# Redesigning a helical minibinder against a cyanobacterial endonuclease-like domain

The target is a putative restriction endonuclease domain-containing protein from Cyanophyceae.

Target sequence: MRTLTKWTVSEYHNLIQKGILDHKRVELLDGELVEMAPESPLHRTVMDKGNDYLRSLLHGKAGVYEGHPITLTNSEPEPDIVVVQLPKSQYSERHPNASEIFLLIEVAKSTLSSDLSDKKNLYQKEGIKEYWVIDLVNNQLHIFKDLINAQYRSMTIYTEGNVIPNAFPNLEISVAKLLN

Starting binder sequence: QDDESSRRFIRRAMRLLHRLLLRLRDRNPDLVREARQAMRVLLRAYDQGGDGRDDRRRARRRVRRLLRQ

In silico complex, binder last:
């Protein structure tokens, strides 16, 4: 049986270029066009503070993007925070790909279940080496890392203290500053 | 001018199908597949310009089928 294929990233870009998708905020997730939920003030505040905090820590070492697309094999999501390889000038004509991303962070409240399941599975399959979820429902930080054979081998939950991303072994990141 | 008019029609049709896809639930996968296929045919016709006449006819038939459901 021949089935109709899902949207490719190339087709998605073609639809954008032609203005087909302009009426709604969408992202491409595993070949499907998915409408993005409206953003709450709390989500924006946590995302903005997390971005500022990480930029202060990573100055000269990495770029930090807030709510901008990344281009994966079958997806183009808009993660809340992404830490990328410098220089940022390389992204003037294209979005970062998985190999250029050190750390991806989602801020989750209404989307928590999806961020811990479908999005986690998408990101690990696409080769995102380290994935964090700022869980606003339970006030905790989920860390997925140590990607081996397209699976995160480490999953830990923090409510306090400092955490160290694999790509920056000398960088201590305060859990409290991300959650508050 | 005729190419420009045809492209405006094609863009309008694709926008309508996109809105249909967003409203369809996973519960109606046959309609989702038909709408996606119609969009692909229209996208090809847009890129081909005048050579896309057969693609436009096929897409029109698919859209009519979807509207009858």

Everything said here about structure and binding is a computed prediction, and nothing has been measured.

## 1. Arg40 to His with Tyr46 to Asp

Both edits sit on the binder's second helix, and the starting design is the first incumbent. Arg40 hydrogen-bonds to the backbone of the target's Thr5 and Lys6, packs against Trp7 and forms a salt bridge with Glu11. Tyr46 lies against the target's Lys18.

With Arg40 to His and Tyr46 to Asp, the association of this binder with the target seems to improve clearly. In the model, His40 gives up the salt bridge and the backbone hydrogen bonds but still rests on Thr5 and Trp7. Asp46 stays against Lys18 and now pairs with it in a salt bridge. That new charge pairing probably helps, though the two edits arrive together and their shares cannot be separated. Both are carried forward.

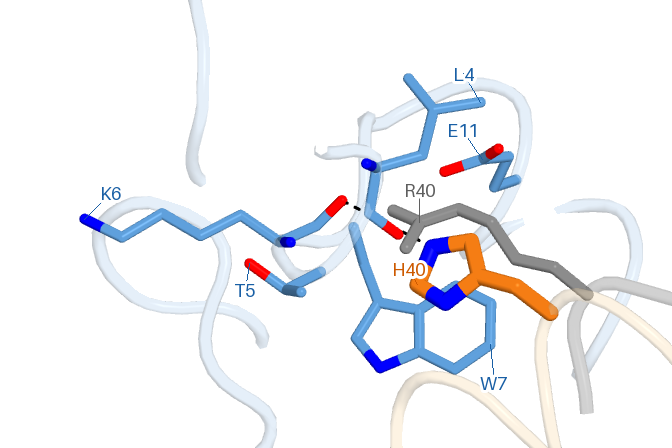
Close-up of Arg40 to His, with the old side chain in gray, the new one in orange and the target's Leu4, Thr5, Lys6, Trp7 and Glu11 in blue. Only one of the repeated predictions is pictured each time, with dashes for its possible hydrogen bonds; a bond that most other predictions lack is treated as absent in the text.

## 2. Leu43 to Asn

Leu43, in the middle of the second helix, packs against the target's Glu11, Asn14, Leu15 and Lys18. The edit replaces a greasy side chain with a polar amide of similar size.

It is the Leu43 to Asn mutant whose predicted binding is assessed here, and that binding is much weaker than the incumbent's. The model offers no reliable placement for this complex, so there are no new contacts to read and the drop stays unexplained. Leu43 stays.

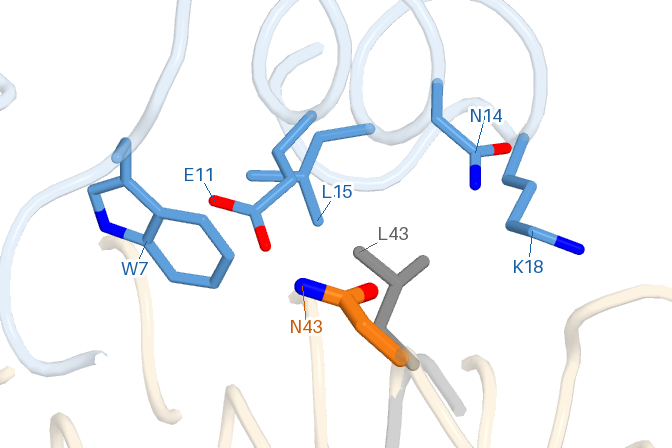
Close-up of Leu43 to Asn, laid onto the earlier design's pose, with the target's Trp7, Glu11, Asn14, Leu15 and Lys18.

## 3. Met14 to Trp with Arg19 to Ile

These edits are on the binder's first helix. Met14 packs against the target's Ile20, while Arg19 makes only marginal contact with the target's His23. One edit brings in a much larger aromatic ring, and the other swaps a positive charge for a greasy branched chain.

Together, Met14 to Trp and Arg19 to Ile are likely, relative to the incumbent, strongly detrimental to binding the target. Again the predicted complex is too uncertain to give trustworthy contacts. Tryptophan may simply be too bulky beside Ile20, but this mutant cannot say which edit does the harm. Neither is kept.

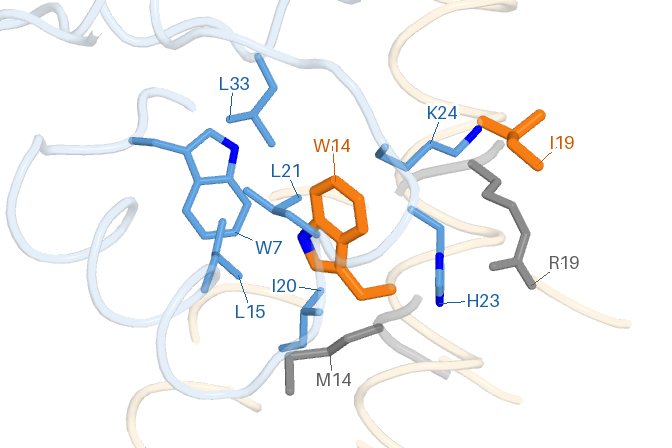
Close-up of Met14 to Trp and Arg19 to Ile, with the target's Trp7, Leu15, Ile20, Leu21, His23, Lys24 and Leu33.

## 4. Arg36 to Asn

Arg36, on the second helix, packs against the target's Thr5 and Trp7 and reaches Glu32 in a salt bridge. Asparagine is shorter and uncharged, so that salt bridge has to go.

With Arg36 to Asn, the binder appears to bind the target more tightly, by a clear margin. Asn36 packs against Leu4 and hydrogen-bonds both to the backbone of Thr5 and to Trp7. Nearby, the binder's Arg33 gains packing on Leu4, while its His18 loses contact with Leu33. A compact polar side chain probably suits this stretch of loop, where it can hydrogen-bond at close range. Asn36 joins the incumbent.

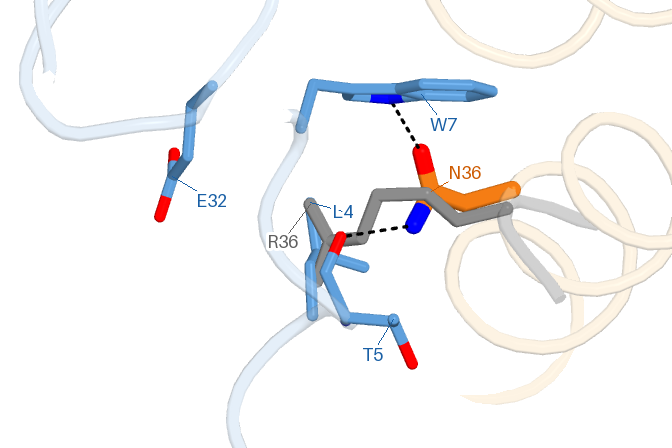
Close-up of Arg36 to Asn, with the target's Leu4, Thr5, Trp7 and Glu32.

## 5. Arg15 to Lys with Leu43 to Lys

Arg15, on the first helix, hydrogen-bonds to the backbone of the target's Gly19 and packs against Ile20. Leu43 still covers Glu11, Asn14, Leu15 and Lys18. The first edit keeps the positive charge; the second puts a new one where there was none.

The model estimates that Arg15 to Lys and Leu43 to Lys together sharply diminish binding. No dependable pose comes with the estimate. A lysine at position 43 would probably meet like charge at the target's Lys18, but the Arg15 edit could also contribute. The incumbent is unchanged.

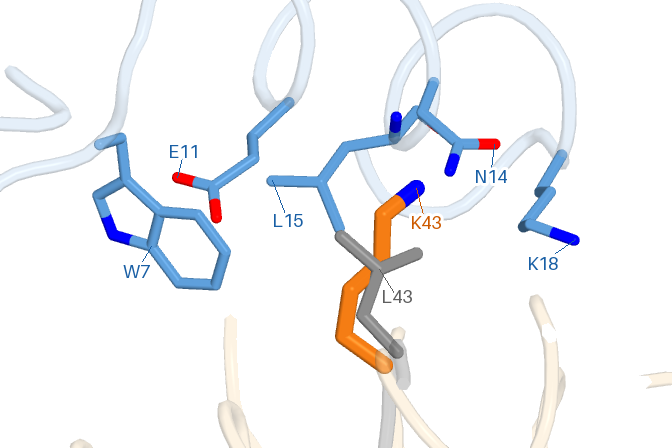
Close-up of Leu43 to Lys, laid onto the earlier design's pose, with the target's Trp7, Glu11, Asn14, Leu15 and Lys18.

## 6. Leu43 to Ile

This edit is subtle: the same contacts with Glu11, Asn14, Leu15 and Lys18 are at stake, and isoleucine is as greasy as leucine and the same size, only branched differently.

With Leu43 to Ile, the association of this binder with the target seems to deteriorate, plainly though not drastically. Ile43 still packs against Asn14, Leu15 and Lys18 and picks up Trp7, but it loses Glu11. Since size and greasiness are matched, the shape of the side chain is the likeliest culprit. Leu43 remains.

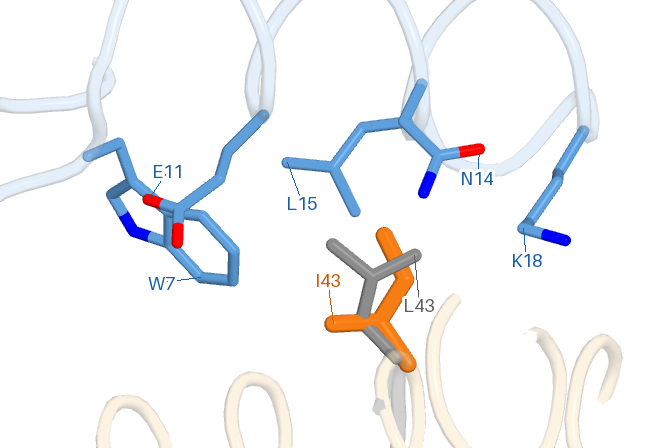
Close-up of Leu43 to Ile, with the target's Trp7, Glu11, Asn14, Leu15 and Lys18.

## 7. Asn36 to Met

Asn36 packs against Leu4 and hydrogen-bonds to Trp7 and to the backbone of Thr5. Methionine is longer and greasy, and its side chain is a poor substitute for that hydrogen bonding.

It is the Asn36 to Met mutant whose predicted binding is assessed here, and that binding is weaker than the incumbent's. Met36 packs against Thr5, Lys6 and Trp7, but the hydrogen bonds are gone. Around it, Arg33 loses Leu4, while His40 leaves Thr5 for Leu4, packing there and hydrogen-bonding to its backbone. The added greasy contact probably does not repay the lost polar ones. Asn36 stays.

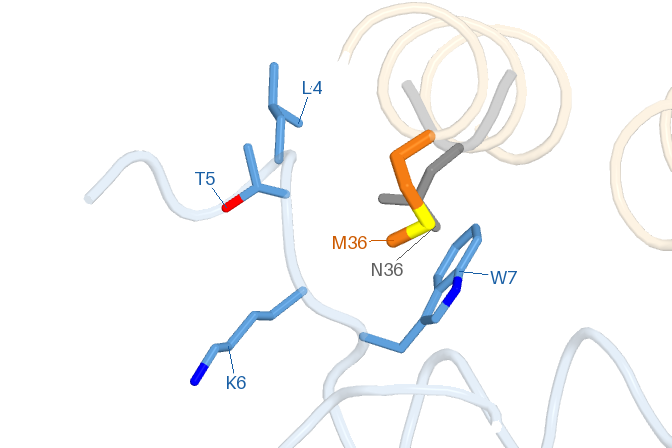
Close-up of Asn36 to Met, with the target's Leu4, Thr5, Lys6 and Trp7.

## 8. Leu43 to Met

Here Leu43, with its packing on Glu11, Asn14, Leu15 and Lys18, gives way to a longer, more flexible greasy side chain.

Leu43 to Met is likely, relative to the incumbent, detrimental to binding the target, again by a plain margin. Met43 reaches Trp7 and keeps Glu11, Asn14 and Leu15, but loses Lys18. The number of neighbors hardly changes, so the contacts alone do not explain the loss; a poorer fit is a reasonable guess. The edit is dropped.

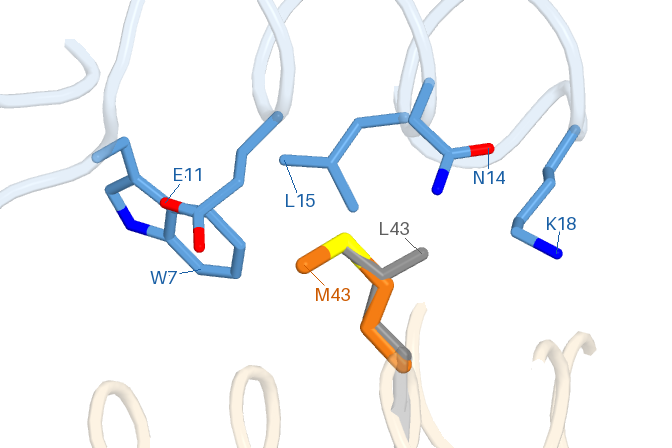
Close-up of Leu43 to Met, with the target's Trp7, Glu11, Asn14, Leu15 and Lys18.

## 9. Arg11 to Thr

Arg11, on the first helix, packs against the target's Ile20 and Lys18, even though it and Lys18 carry like charges. Threonine removes that charge clash but is much shorter.

With Arg11 to Thr, the binder appears to bind the target less tightly, to a clear degree. Thr11 touches only Ile20, and the binder's Asp46 no longer packs on Lys18. The reach of the long arginine probably matters more than relief from the like charge. Arg11 is retained.

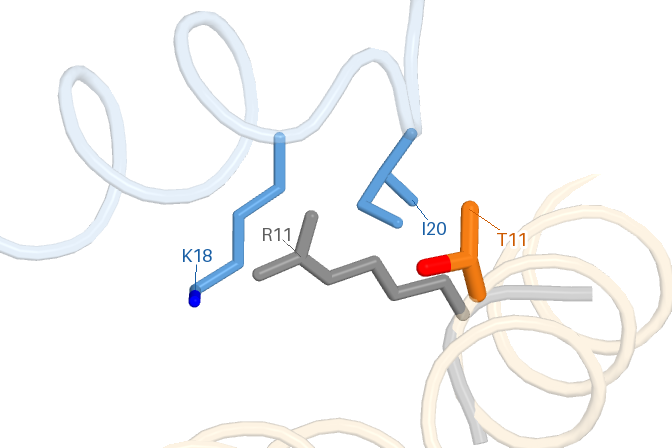
Close-up of Arg11 to Thr, with the target's Lys18 and Ile20.

## 10. Arg33 to Met with Gln37 to Ile

Both positions are on the second helix, facing the start of the target chain. Arg33 packs against Arg2 and Leu4, with like charge close to Arg2. Gln37 hydrogen-bonds to Thr5. Both edits bring in uncharged, greasy side chains.

The model estimates that Arg33 to Met and Gln37 to Ile together greatly diminish binding. Met33 makes only faint contact with Arg2, Thr3 and Leu4, and Ile37 only grazes Thr5. Losing the Gln37 hydrogen bond is a likely part of the cost, but the pair cannot be untangled. Neither edit is carried forward.

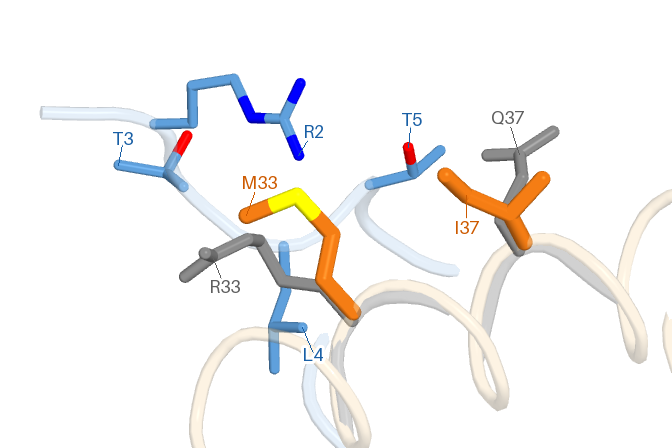
Close-up of Arg33 to Met and Gln37 to Ile, with the target's Arg2, Thr3, Leu4 and Thr5.

## 11. Asp47 to Asn

Asp47, toward the end of the second helix, hydrogen-bonds to the target's Asn14 and forms a salt bridge with Lys18. The edit keeps the size and removes the charge.

With Asp47 to Asn, the association of this binder with the target seems to hold at about the same level. Asn47 hydrogen-bonds to both Asn14 and Lys18, which probably makes up for the missing salt bridge. With no gain to bank, the incumbent keeps Asp47.

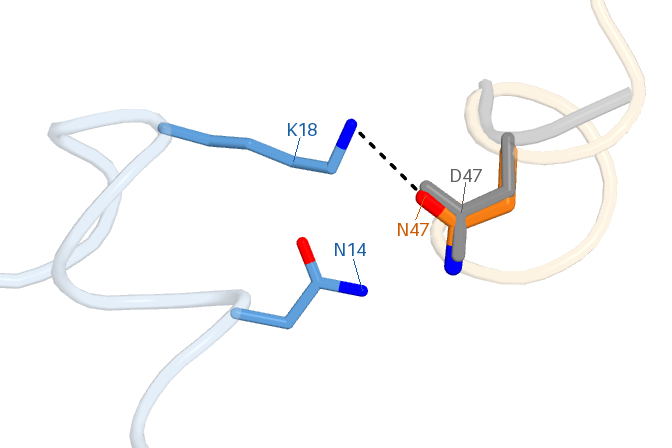
Close-up of Asp47 to Asn, with the target's Asn14 and Lys18.

## 12. His18 to Leu

His18, on the first helix, packs against the target's Leu21. Leucine offers a purely greasy surface instead of a polar ring.

It is the His18 to Leu mutant whose predicted binding is assessed here, and that binding is clearly stronger than the incumbent's. Leu18 packs against both Leu21 and Lys24, and the neighboring Arg19 now packs on Lys24 too. A greasy side chain is probably the better partner for Leu21. Leu18 is carried forward.

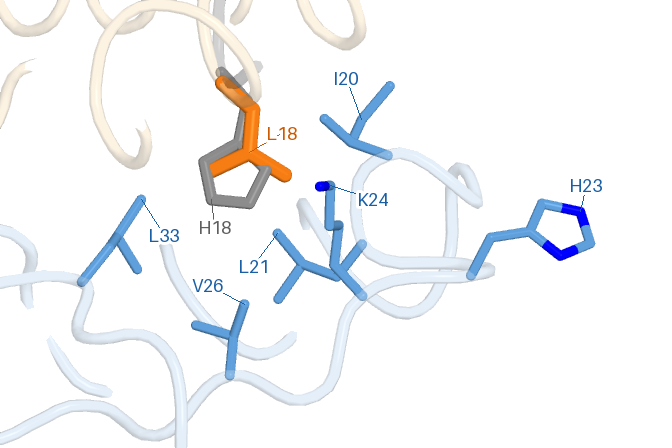
Close-up of His18 to Leu, with the target's Ile20, Leu21, His23, Lys24, Val26 and Leu33.

## 13. Asn36 to Trp

Position 36 comes up again, with Asn36 still packing on Leu4 and hydrogen-bonding to Trp7 and the backbone of Thr5. Tryptophan can also hydrogen-bond, but it is far larger.

Asn36 to Trp is likely, relative to the incumbent, severely detrimental to binding the target. Yet Trp36 packs against Leu4, Thr5, Lys6 and Trp7 and hydrogen-bonds to the backbone of Thr5 and Lys6. Elsewhere, Leu18 and Leu22 both leave Lys24, for Ile20 and Leu33 respectively; His40 gains a hydrogen bond to Glu11, and Arg33 loses Arg2. The bulky ring probably forces this rearrangement, at a cost its own contacts do not cover. Asn36 stays.

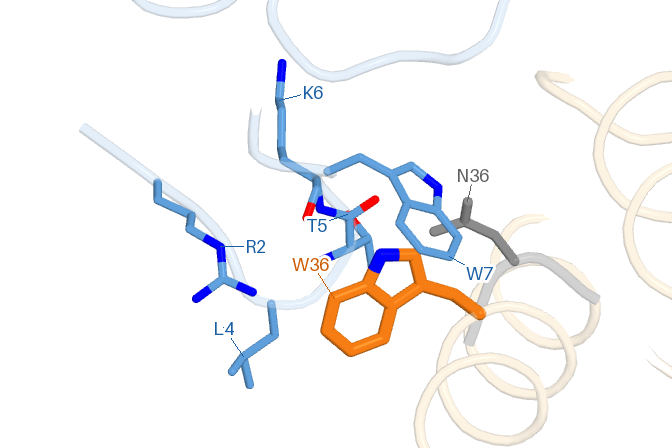
Close-up of Asn36 to Trp, with the target's Arg2, Leu4, Thr5, Lys6 and Trp7.

## 14. Leu43 to Asn, in the newer background

This is the edit from the second mutant, now made in a binder that also carries Asn36 and Leu18. Leu43 again packs against Glu11, Asn14, Leu15 and Lys18.

With Leu43 to Asn, the binder appears to bind the target about as tightly as before. This time the pose is readable: Asn43 hydrogen-bonds to Asn14 and Lys18, and its own backbone hydrogen-bonds to Lys18 as well, while Asp47 loses its hydrogen bond to Asn14. The new polar contacts probably offset the lost packing. Why the same edit looks so harmful earlier is not something the contacts settle. The incumbent keeps Leu43.

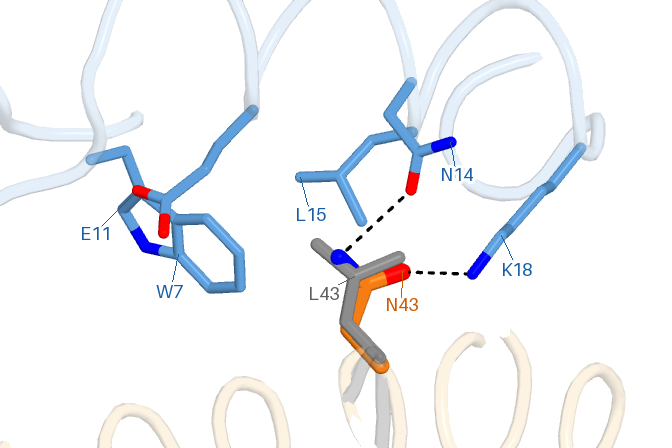
Close-up of Leu43 to Asn, with the target's Trp7, Glu11, Asn14, Leu15 and Lys18.

## 15. Asp47 to Asn, in the newer background

This edit also returns, now alongside Leu18. Asp47 still hydrogen-bonds to Asn14 and pairs with Lys18 in a salt bridge.

The model estimates that Asp47 to Asn does not appreciably change binding. Asn47 hydrogen-bonds to Lys18 but no longer to Asn14. As before, a hydrogen bond to Lys18 probably stands in adequately for the salt bridge. Asp47 stays.

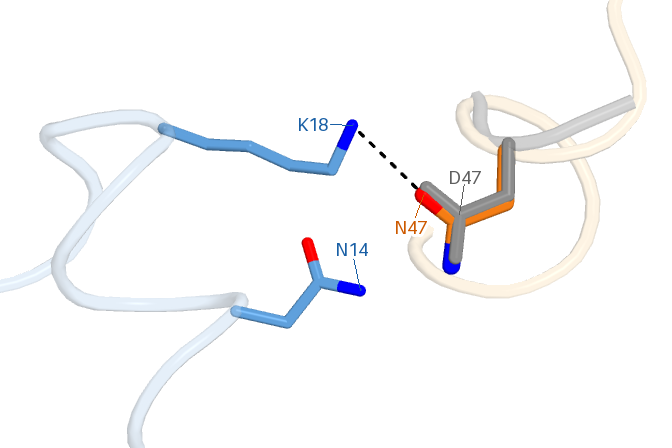
Close-up of Asp47 to Asn, with the target's Asn14 and Lys18.

## The overall best

The best design is the His18 to Leu mutant, which combines Leu18, Asn36, His40 and Asp46. Its binding is predicted to be far stronger than that of the starting design.

Final binder sequence: QDDESSRRFIRRAMRLLLRLLLRLRDRNPDLVREANQAMHVLLRADDQGGDGRDDRRRARRRVRRLLRQ

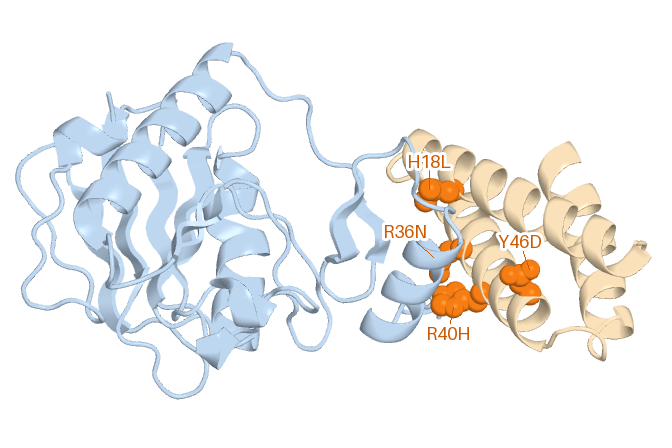
The whole final complex, with the target in pale blue, the binder in pale orange and the side chains that differ from the start as orange spheres.

## What this target wants from a binder

The predictions favor two helices that do different jobs. On the first, position 18 wants a greasy side chain such as leucine against Leu21 and Lys24, and position 11 wants a long one that reaches Lys18 as well as Ile20. Met14 and Arg15 are best left alone for now, since the edits there fail only in company with others.

On the second helix, position 36 favors a small polar residue: asparagine does better than arginine, methionine or tryptophan. Position 43 favors leucine over isoleucine and methionine; asparagine gives conflicting results, and lysine is a doubtful choice beside Lys18. Near that same lysine, position 47 accepts either aspartate or asparagine, and an aspartate at position 46 looks promising, although it is tested only together with His40. Arg33 and Gln37 also seem worth keeping, with the caveat that they are changed only as a pair.

The main things to avoid are bulk at position 36 and trading hydrogen bonds near Thr5 for greasy contact. More contacts do not guarantee a better prediction, as Trp36 shows.